The target was the stage 0 sporulation protein A homolog from Eubacteriales.

Target sequence: MLTWLSENTSIKEVSVIKNPDSFLERVERERPEIMFIRLGNSDIPGLNIGRMVKAMDQDVSIVFVSSERDLALDAYEVGAYGYLLCPLDRNKFNSLINRIIA

Starting binder: MPLKVEFYDLDDDNKRRAMIFEGEPPSEEEKEYGKRIFKSAFKYLKKVKKGNKKLRKVLKEFLREYAPYLIEGGLLDEEEKEELKKVLKESN

This is the structural model for those sequences.
């Protein structure tokens, strides 16, 4: 995912949040236009991260990334732009990015 | 229509900023990861201007939803519990 974003000439920069401490301050400061949120085995924090970010900036395009389909409807309720299943398909990923940027 | 105002940084203005929020590692740290998310949201709420009602509402809803889980799990100390109760009361 990071490599495919880094190769896209329409992507200016990519930042990664591994440590969730102060994540809202990072989002506020860095003002991403596209945000990928990986859902773990427990999905509650991931969906809520999306809700909080959307409340900060309604225009952020949120894409959830998950190994499971069960949360796709909840993701649409958050207002996510998309929901990607692992293992990721490069063509589907790039098609999604191109639609967001268009 | 050619634009001769040099494009040195204009293409950068049309490009997008992306962010990846990585999930928790595959280890058994899910409760600790959730606690960190919770504490980060709680800390941030204290900084949000009171006029930003939508953001404050969403943050408080998250904190209310997770507070019982963290309290029953013993993941918040007594000082954290009292501060949380105060903040959530203000939203009601």
């Amino acid at each position: 995912m990071l490599t495919w974003l880094s190769e896209n000439t329409s992507i200016k920069e990519v930042s990664v949040i591994k440590n969730p401490d102060s994540f809202l301050e990072r989002v506020e400061r860095e003002r991403p236009e596209i945000m990928f949120i990986r859902l773990g085995n427990s999905d509650i924090p991931g969906l809520n991260i999306g809700r909080m970010v959307k409340a900060m900036d309604q225009d952020v395009s949120i894409v959830f990334v998950s190994s499971e389909r069960d949360l796709a409807l909840d993701a649409y309720e958050v207002g996510a732009y998309g929901y990607l299943l692992c293992p990721l398909d490069r063509n589907k990923f790039n098609s999604l990015i191109n639609r967001i940027i268009a | 229509m050619p634009l001769k105002v040099e494009f040195y940084d204009l293409d950068d203005d049309n490009k997008r900023r992306a962010m990846i929020f990585e999930g928790e590692p595959p280890s058994e740290e899910e409760k600790e990861y959730g606690k960190r998310i919770f504490k980060s949201a709680f800390k941030y709420l204290k900084k949000v201007k009171k006029g930003n009602k939508k953001l404050r509402k969403v943050l408080k809803e998250f904190l209310r939803e997770y507070a019982p889980y963290l309290i029953e799990g013993g993941l918040l100390d007594e000082e954290e519990k009292e501060e949380l109760k105060k903040v959530l009361k203000e939203s009601n």

All structures and outcomes below were computed predictions, not laboratory measurements.

The binder with Arg17Trp+Ser40Thr was predicted to bind far less avidly than the starting design, which remained the incumbent. On the binder's strand, Trp17 kept the backbone pairing but gave up arginine's salt bridge to target Glu33 and hydrogen bonds to the backbone of target Glu30 and Arg31. In helix 2, Thr40 lost serine's hydrogen bond to the backbone of target Phe23. Either change could have been responsible.

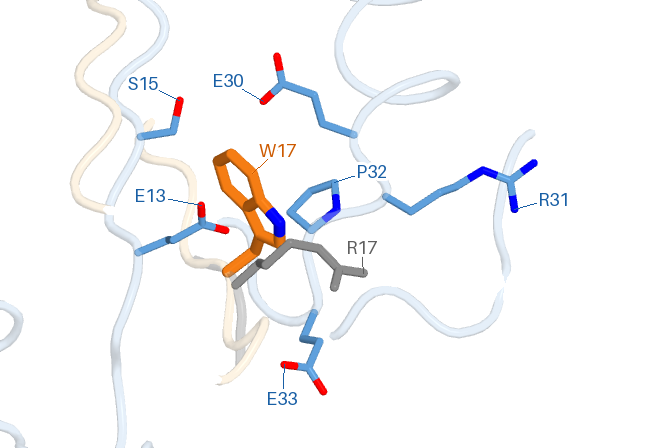
Arg17Trp, with the old side chain gray, the new one orange, and target residues, including Glu30, Arg31 and Glu33, blue. In every panel, a dashed line is a polar contact in that particular model; the text goes by what most predictions agree on, which may be fewer bonds.

The predicted affinity of Ile20Val+Glu22Leu came out behind the incumbent's. The shorter strand residue Val20 no longer reached target Leu5, Val14 or Val16. In the adjoining loop, Leu22 lost contact with target Arg38 and removed a charge suited to that basic neighborhood.

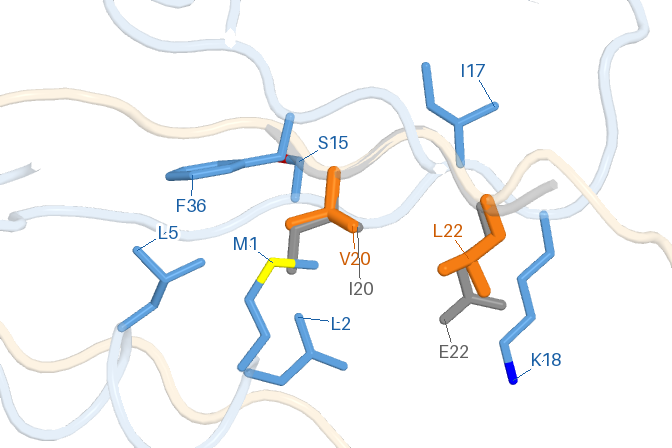
Ile20Val+Glu22Leu with target Leu2, Leu5, Lys18 and Phe36.

Given Met19Tyr+Phe62Asn, the binder was expected to bind much worse. Tyr19 retained methionine's strand contacts and hydrogen-bonded to target Glu30, while Asn62 in helix 3 bonded to target Asn48. These bonds perhaps failed to repay the cost of placing polar groups against target Val27, Met35 and Met52.

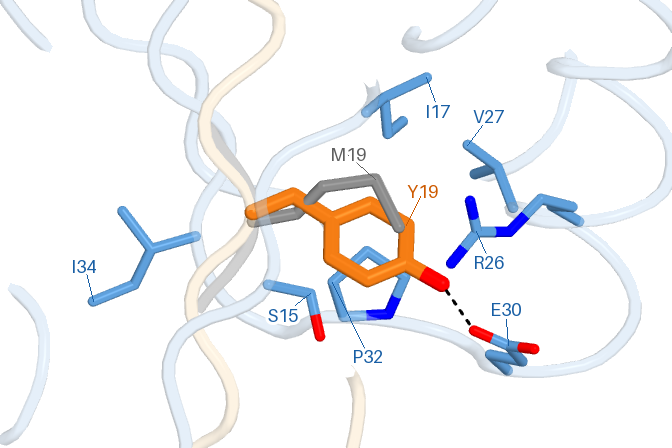
Met19Tyr with target Ile17, Val27, Glu30 and Pro32.

The candidate with Arg16Pro+Ala18Val+Ser27Pro was predicted to bind more avidly and became the incumbent. Ala18 had offered only backbone pairing, whereas Val18, a good strand former, also nestled against target Leu5, Ile11, Ile34 and Phe36. Pro16, just before the strand, made fewer hydrogen bonds than arginine but rested against target Ile101. Position 27 in helix 2 still had no lasting contact. Added hydrophobic burial and stiffening by proline were both plausible causes, though neither was isolated.

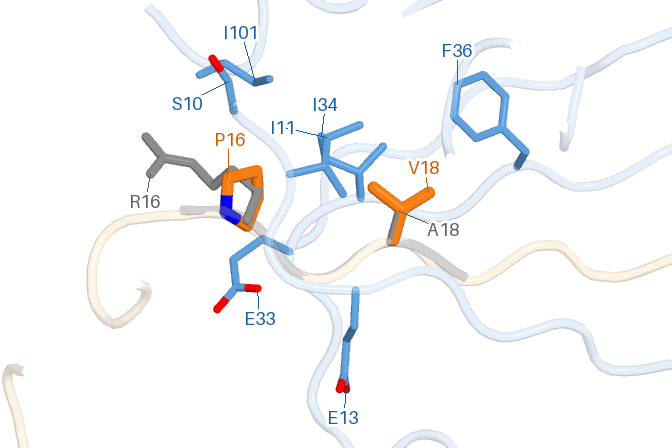
Arg16Pro+Ala18Val with target Ile11, Ile34, Phe36 and Ile101.

In computed affinity, Ile20Val+Phe21Trp+Arg36Lys came out about even with the incumbent, and it was not retained. On the strand, Trp21 met the same hydrophobic residues as phenylalanine, while Val20 shed several contacts and gained target Phe36. Lys36 in helix 2 lost arginine's hydrogen bond to target Asn19 and salt bridge to Asp21. Opposing effects may have cancelled.

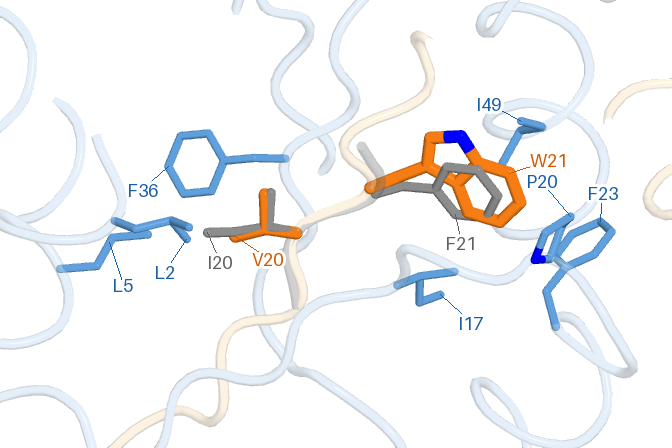
Ile20Val+Phe21Trp with target Leu2, Ile17, Phe23 and Phe36.

With Val18Ile+Leu55Phe+Val58Leu, the binder was expected to bind far worse. Ile18 on the strand and Phe55 in helix 3 added bulk without finding new partners, and Leu58 lost target Arg51 and Met52, keeping only Ala55. The larger side chains may have fitted poorly at sites already filled.

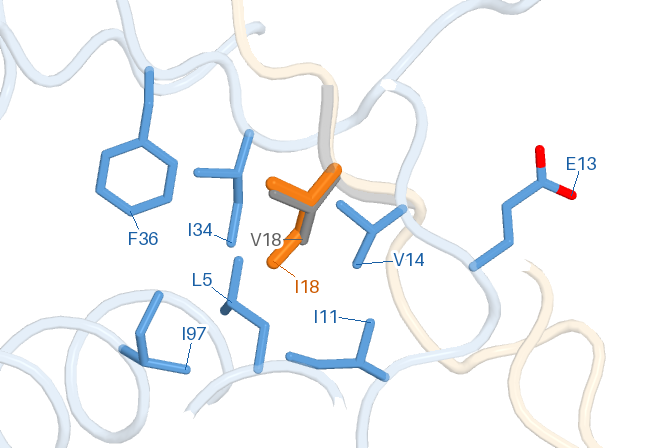
Val18Ile with target Leu5, Ile11, Ile34 and Phe36.

The binder with Asp12Glu+Arg36Lys was predicted to bind more avidly and replaced the incumbent. Loop residue 12 only grazed target Lys12, before and after. Lys36 lay against target Pro20 and Asp21 without arginine's polar bonds. Elsewhere, binder Pro25 met target Ile44, and binder Glu30 hydrogen-bonded to target Asn41. The mutated residues' own contacts did not explain the gain.

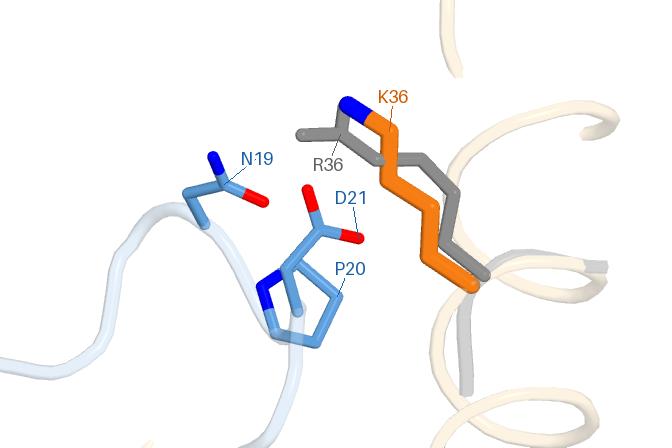
Arg36Lys with target Asn19, Pro20 and Asp21.

The modelled affinity of Phe7Trp+Ile20Val+Phe21Trp fell behind that of the new incumbent. Position 7 in helix 1 never engaged the target steadily, Trp21 kept phenylalanine's partners, and Val20 again covered less of the hydrophobic surface. Nearby, binder Glu22 lost its salt bridge to target Arg38, which may have contributed.

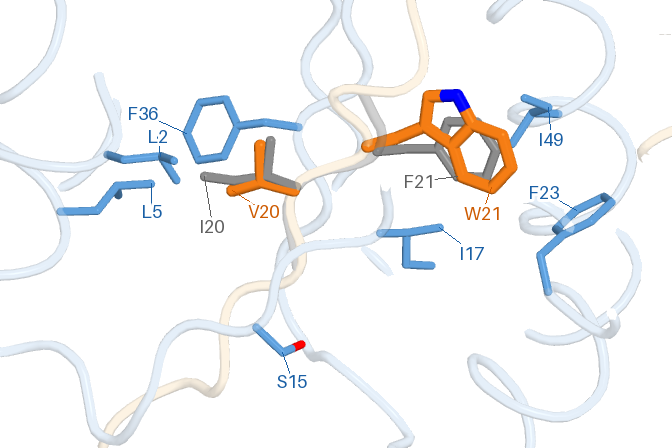
Ile20Val+Phe21Trp with target Leu2, Leu5, Phe23 and Ile49.

Given Phe7Trp+Phe21Trp+Ser40Glu, the binder was expected to bind worse. Trp7 again found no partner, and Trp21 lost target Met35. Glu40 gave up serine's bond to the backbone of target Phe23 and brought a probably repulsive negative charge near target Asp21 and Glu25.

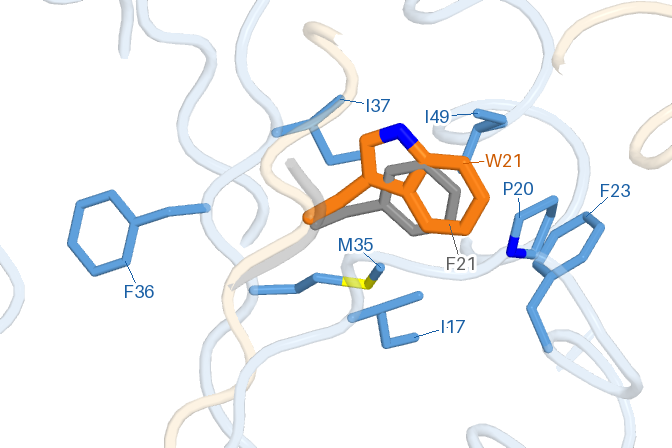
Phe21Trp with target Ile17, Phe23, Met35 and Ile49.

The candidate with Phe21Trp+Lys36Leu+Tyr66Ile was predicted to bind less avidly than the incumbent. Trp21 again missed target Met35, and uncharged Leu36 lost target Asp21. In helix 3, Tyr66 had leaned on target Pro45 and hydrogen-bonded to the backbone of target Asp43; isoleucine, shorter and lacking a hydroxyl, did neither.

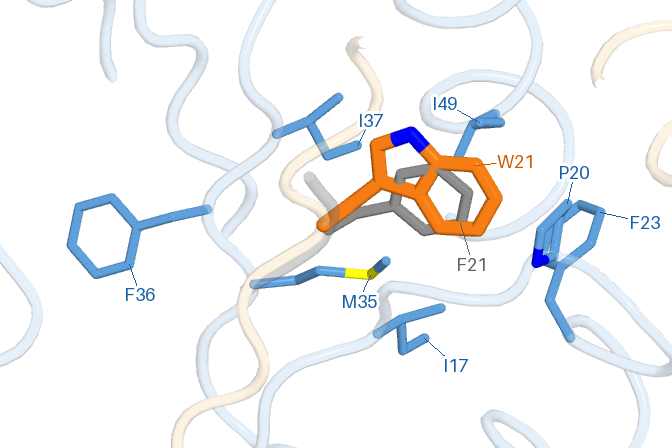
Phe21Trp with target Pro20, Phe23, Met35 and Ile37.

Set against the incumbent, Ile20Val+Glu65Gln came out roughly level in predicted affinity and was not carried forward. Residue 65 in helix 3 merely brushed target Asn48 in either form. The reduced packing of Val20 and the loss of binder Glu22's salt bridge both recurred, suggesting that these losses could be tolerated.

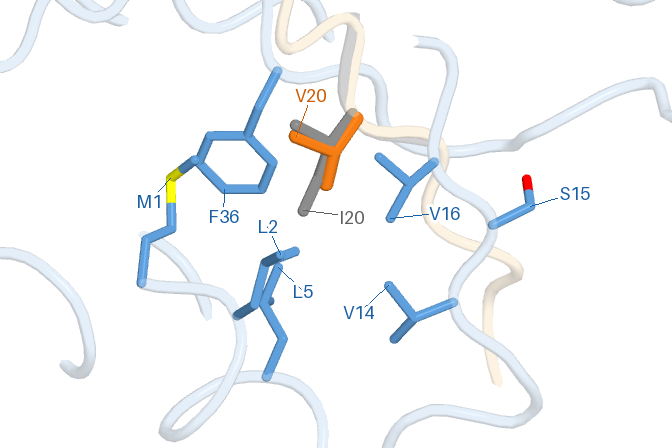
Ile20Val with target Leu2, Leu5, Val14 and Phe36.

With Lys15Tyr+Glu24Met+Ile37Thr, weaker binding was expected. In the loops flanking the strand, Tyr15 lost lysine's hydrogen bond to the backbone of target Thr9, and Met24 could not keep glutamate's salt bridge to target Arg38. Thr37 in helix 2 lost target Pro20 and brought a hydroxyl into a hydrophobic patch. Any of these could have mattered.

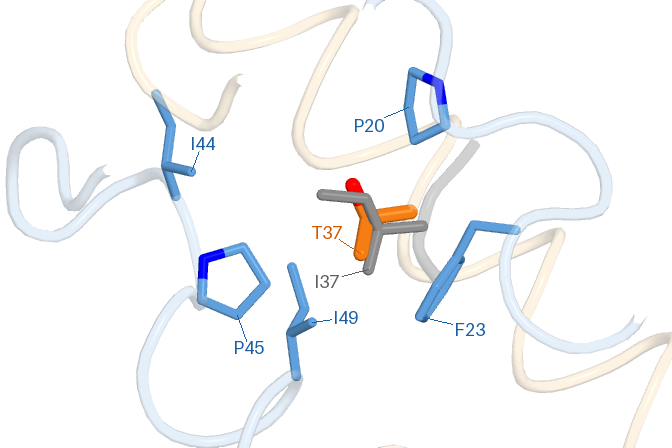
Ile37Thr with target Pro20, Phe23, Pro45 and Ile49.

The binder with Tyr33Ile+Gly34Ser was modelled as binding less avidly. In helix 2, Ile33 kept tyrosine's contacts with target Pro20 and Ile44, and Ser34, like glycine, scarcely reached the target. Contacts elsewhere were both gained and lost, leaving no clear explanation.

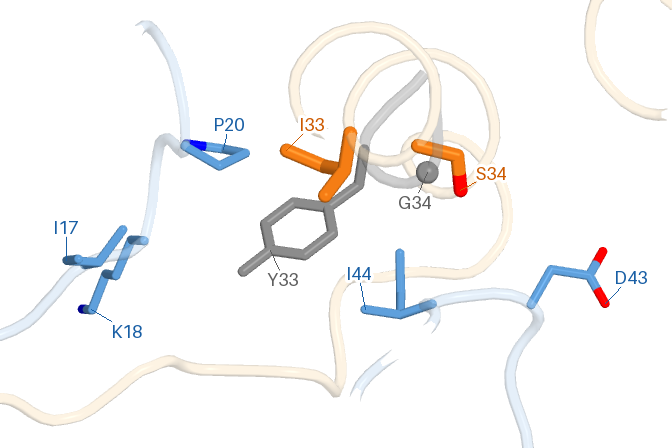
Tyr33Ile+Gly34Ser with target Pro20, Asp43 and Ile44.

The computed affinity of Phe21Trp+Ile37Val+Asp77Thr trailed the incumbent's. Trp21 preserved the existing contacts, and loop residue 77 had no steady ones to lose. Val37, one carbon shorter than isoleucine, no longer reached target Pro45 or Ile49, making lost packing a plausible cause.

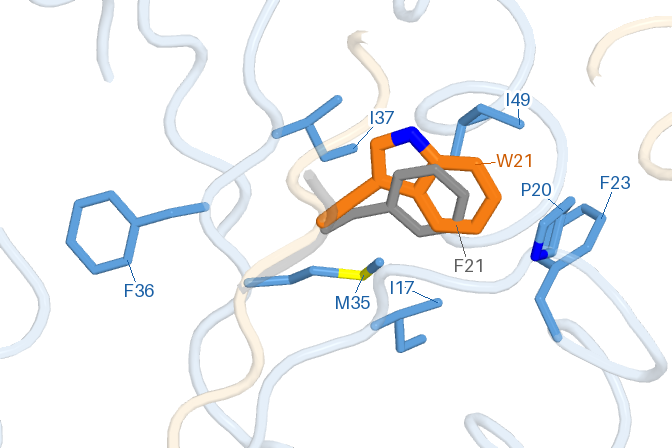
Phe21Trp with target Ile17, Pro20, Phe23 and Met35.

Given Glu24Thr+Gly34Trp+Tyr44Val, the binder was expected to bind worse. Thr24 forfeited the salt bridge to target Arg38. In helix 2, Val44 still touched target Leu24 and Glu25 but lacked tyrosine's reach to Met56 and hydrogen bond to Glu28. A new contact between Trp34 and target Pro45 apparently did not compensate.

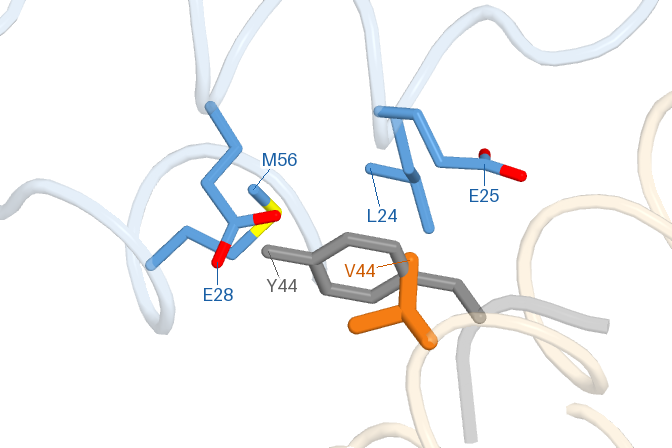
Tyr44Val with target Leu24, Glu25, Glu28 and Met56.

The candidate with Ser40Thr+Tyr44Glu was predicted to bind less avidly. Thr40 exchanged a hydrogen bond to the target backbone at Phe23 for one at Pro20. Glu44 retained packing only with target Leu24 and faced target Glu28 with a like charge, probably turning an attraction into a repulsion.

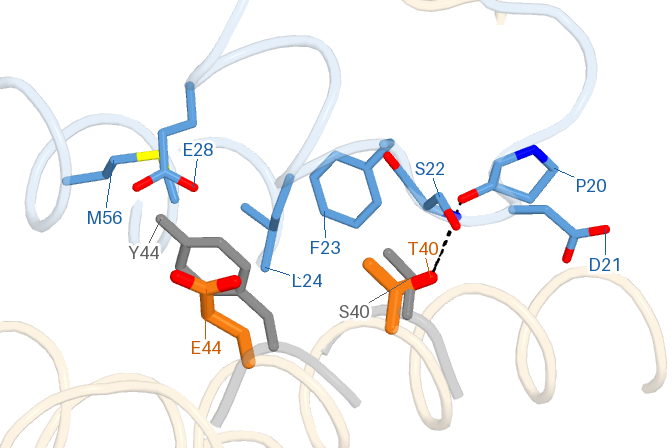
Ser40Thr+Tyr44Glu with target Pro20, Phe23, Leu24 and Glu28.

The best design carried Asp12Glu+Arg16Pro+Ala18Val+Ser27Pro+Arg36Lys. It was predicted to bind better than the starting binder, and its interface was modelled with confidence.

Final binder: MPLKVEFYDLDEDNKPRVMIFEGEPPPEEEKEYGKKIFKSAFKYLKKVKKGNKKLRKVLKEFLREYAPYLIEGGLLDEEEKEELKKVLKESN

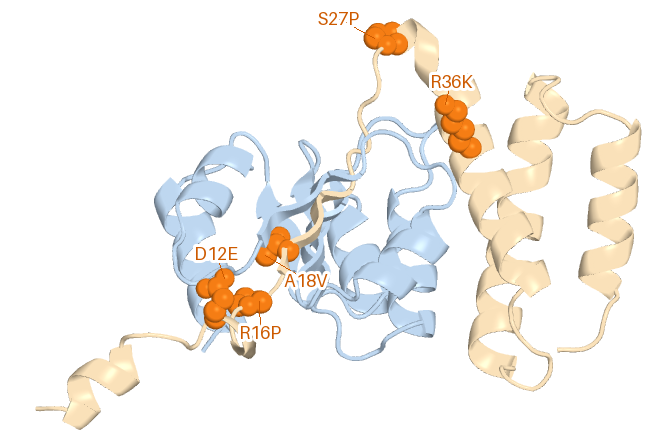
The final complex, with the target pale blue, the binder pale orange, and side chains that differ from the start as orange spheres.

Overall, the predictions favored a binder strand, residues 17 to 21, that paired with target backbone on both sides and buried hydrophobic side chains at Val18, Met19, Ile20 and Phe21. Valine appeared tolerable at 20, while tryptophan at 21 never featured in an improvement. Complementary charges flanked this core, with binder Arg17 meeting target Glu33, and binder Glu22 and Glu24 meeting target Arg38.

On the binder's helices, the favored residues were a hydrophobic Ile37, a small hydrogen-bonding Ser40, tyrosines at 44 and 66 that both packed and bonded, and nonpolar Leu55, Val58, Leu59 and Phe62 against the target helix around Met52. Pro16 and Lys36 accompanied gains. Candidates fared worse when they placed acids at 40 or 44, shortened 37, made 19 and 62 more polar, or enlarged 18, 55 and 58 together. Because every candidate combined mutations, these preferences for individual positions remained inferences.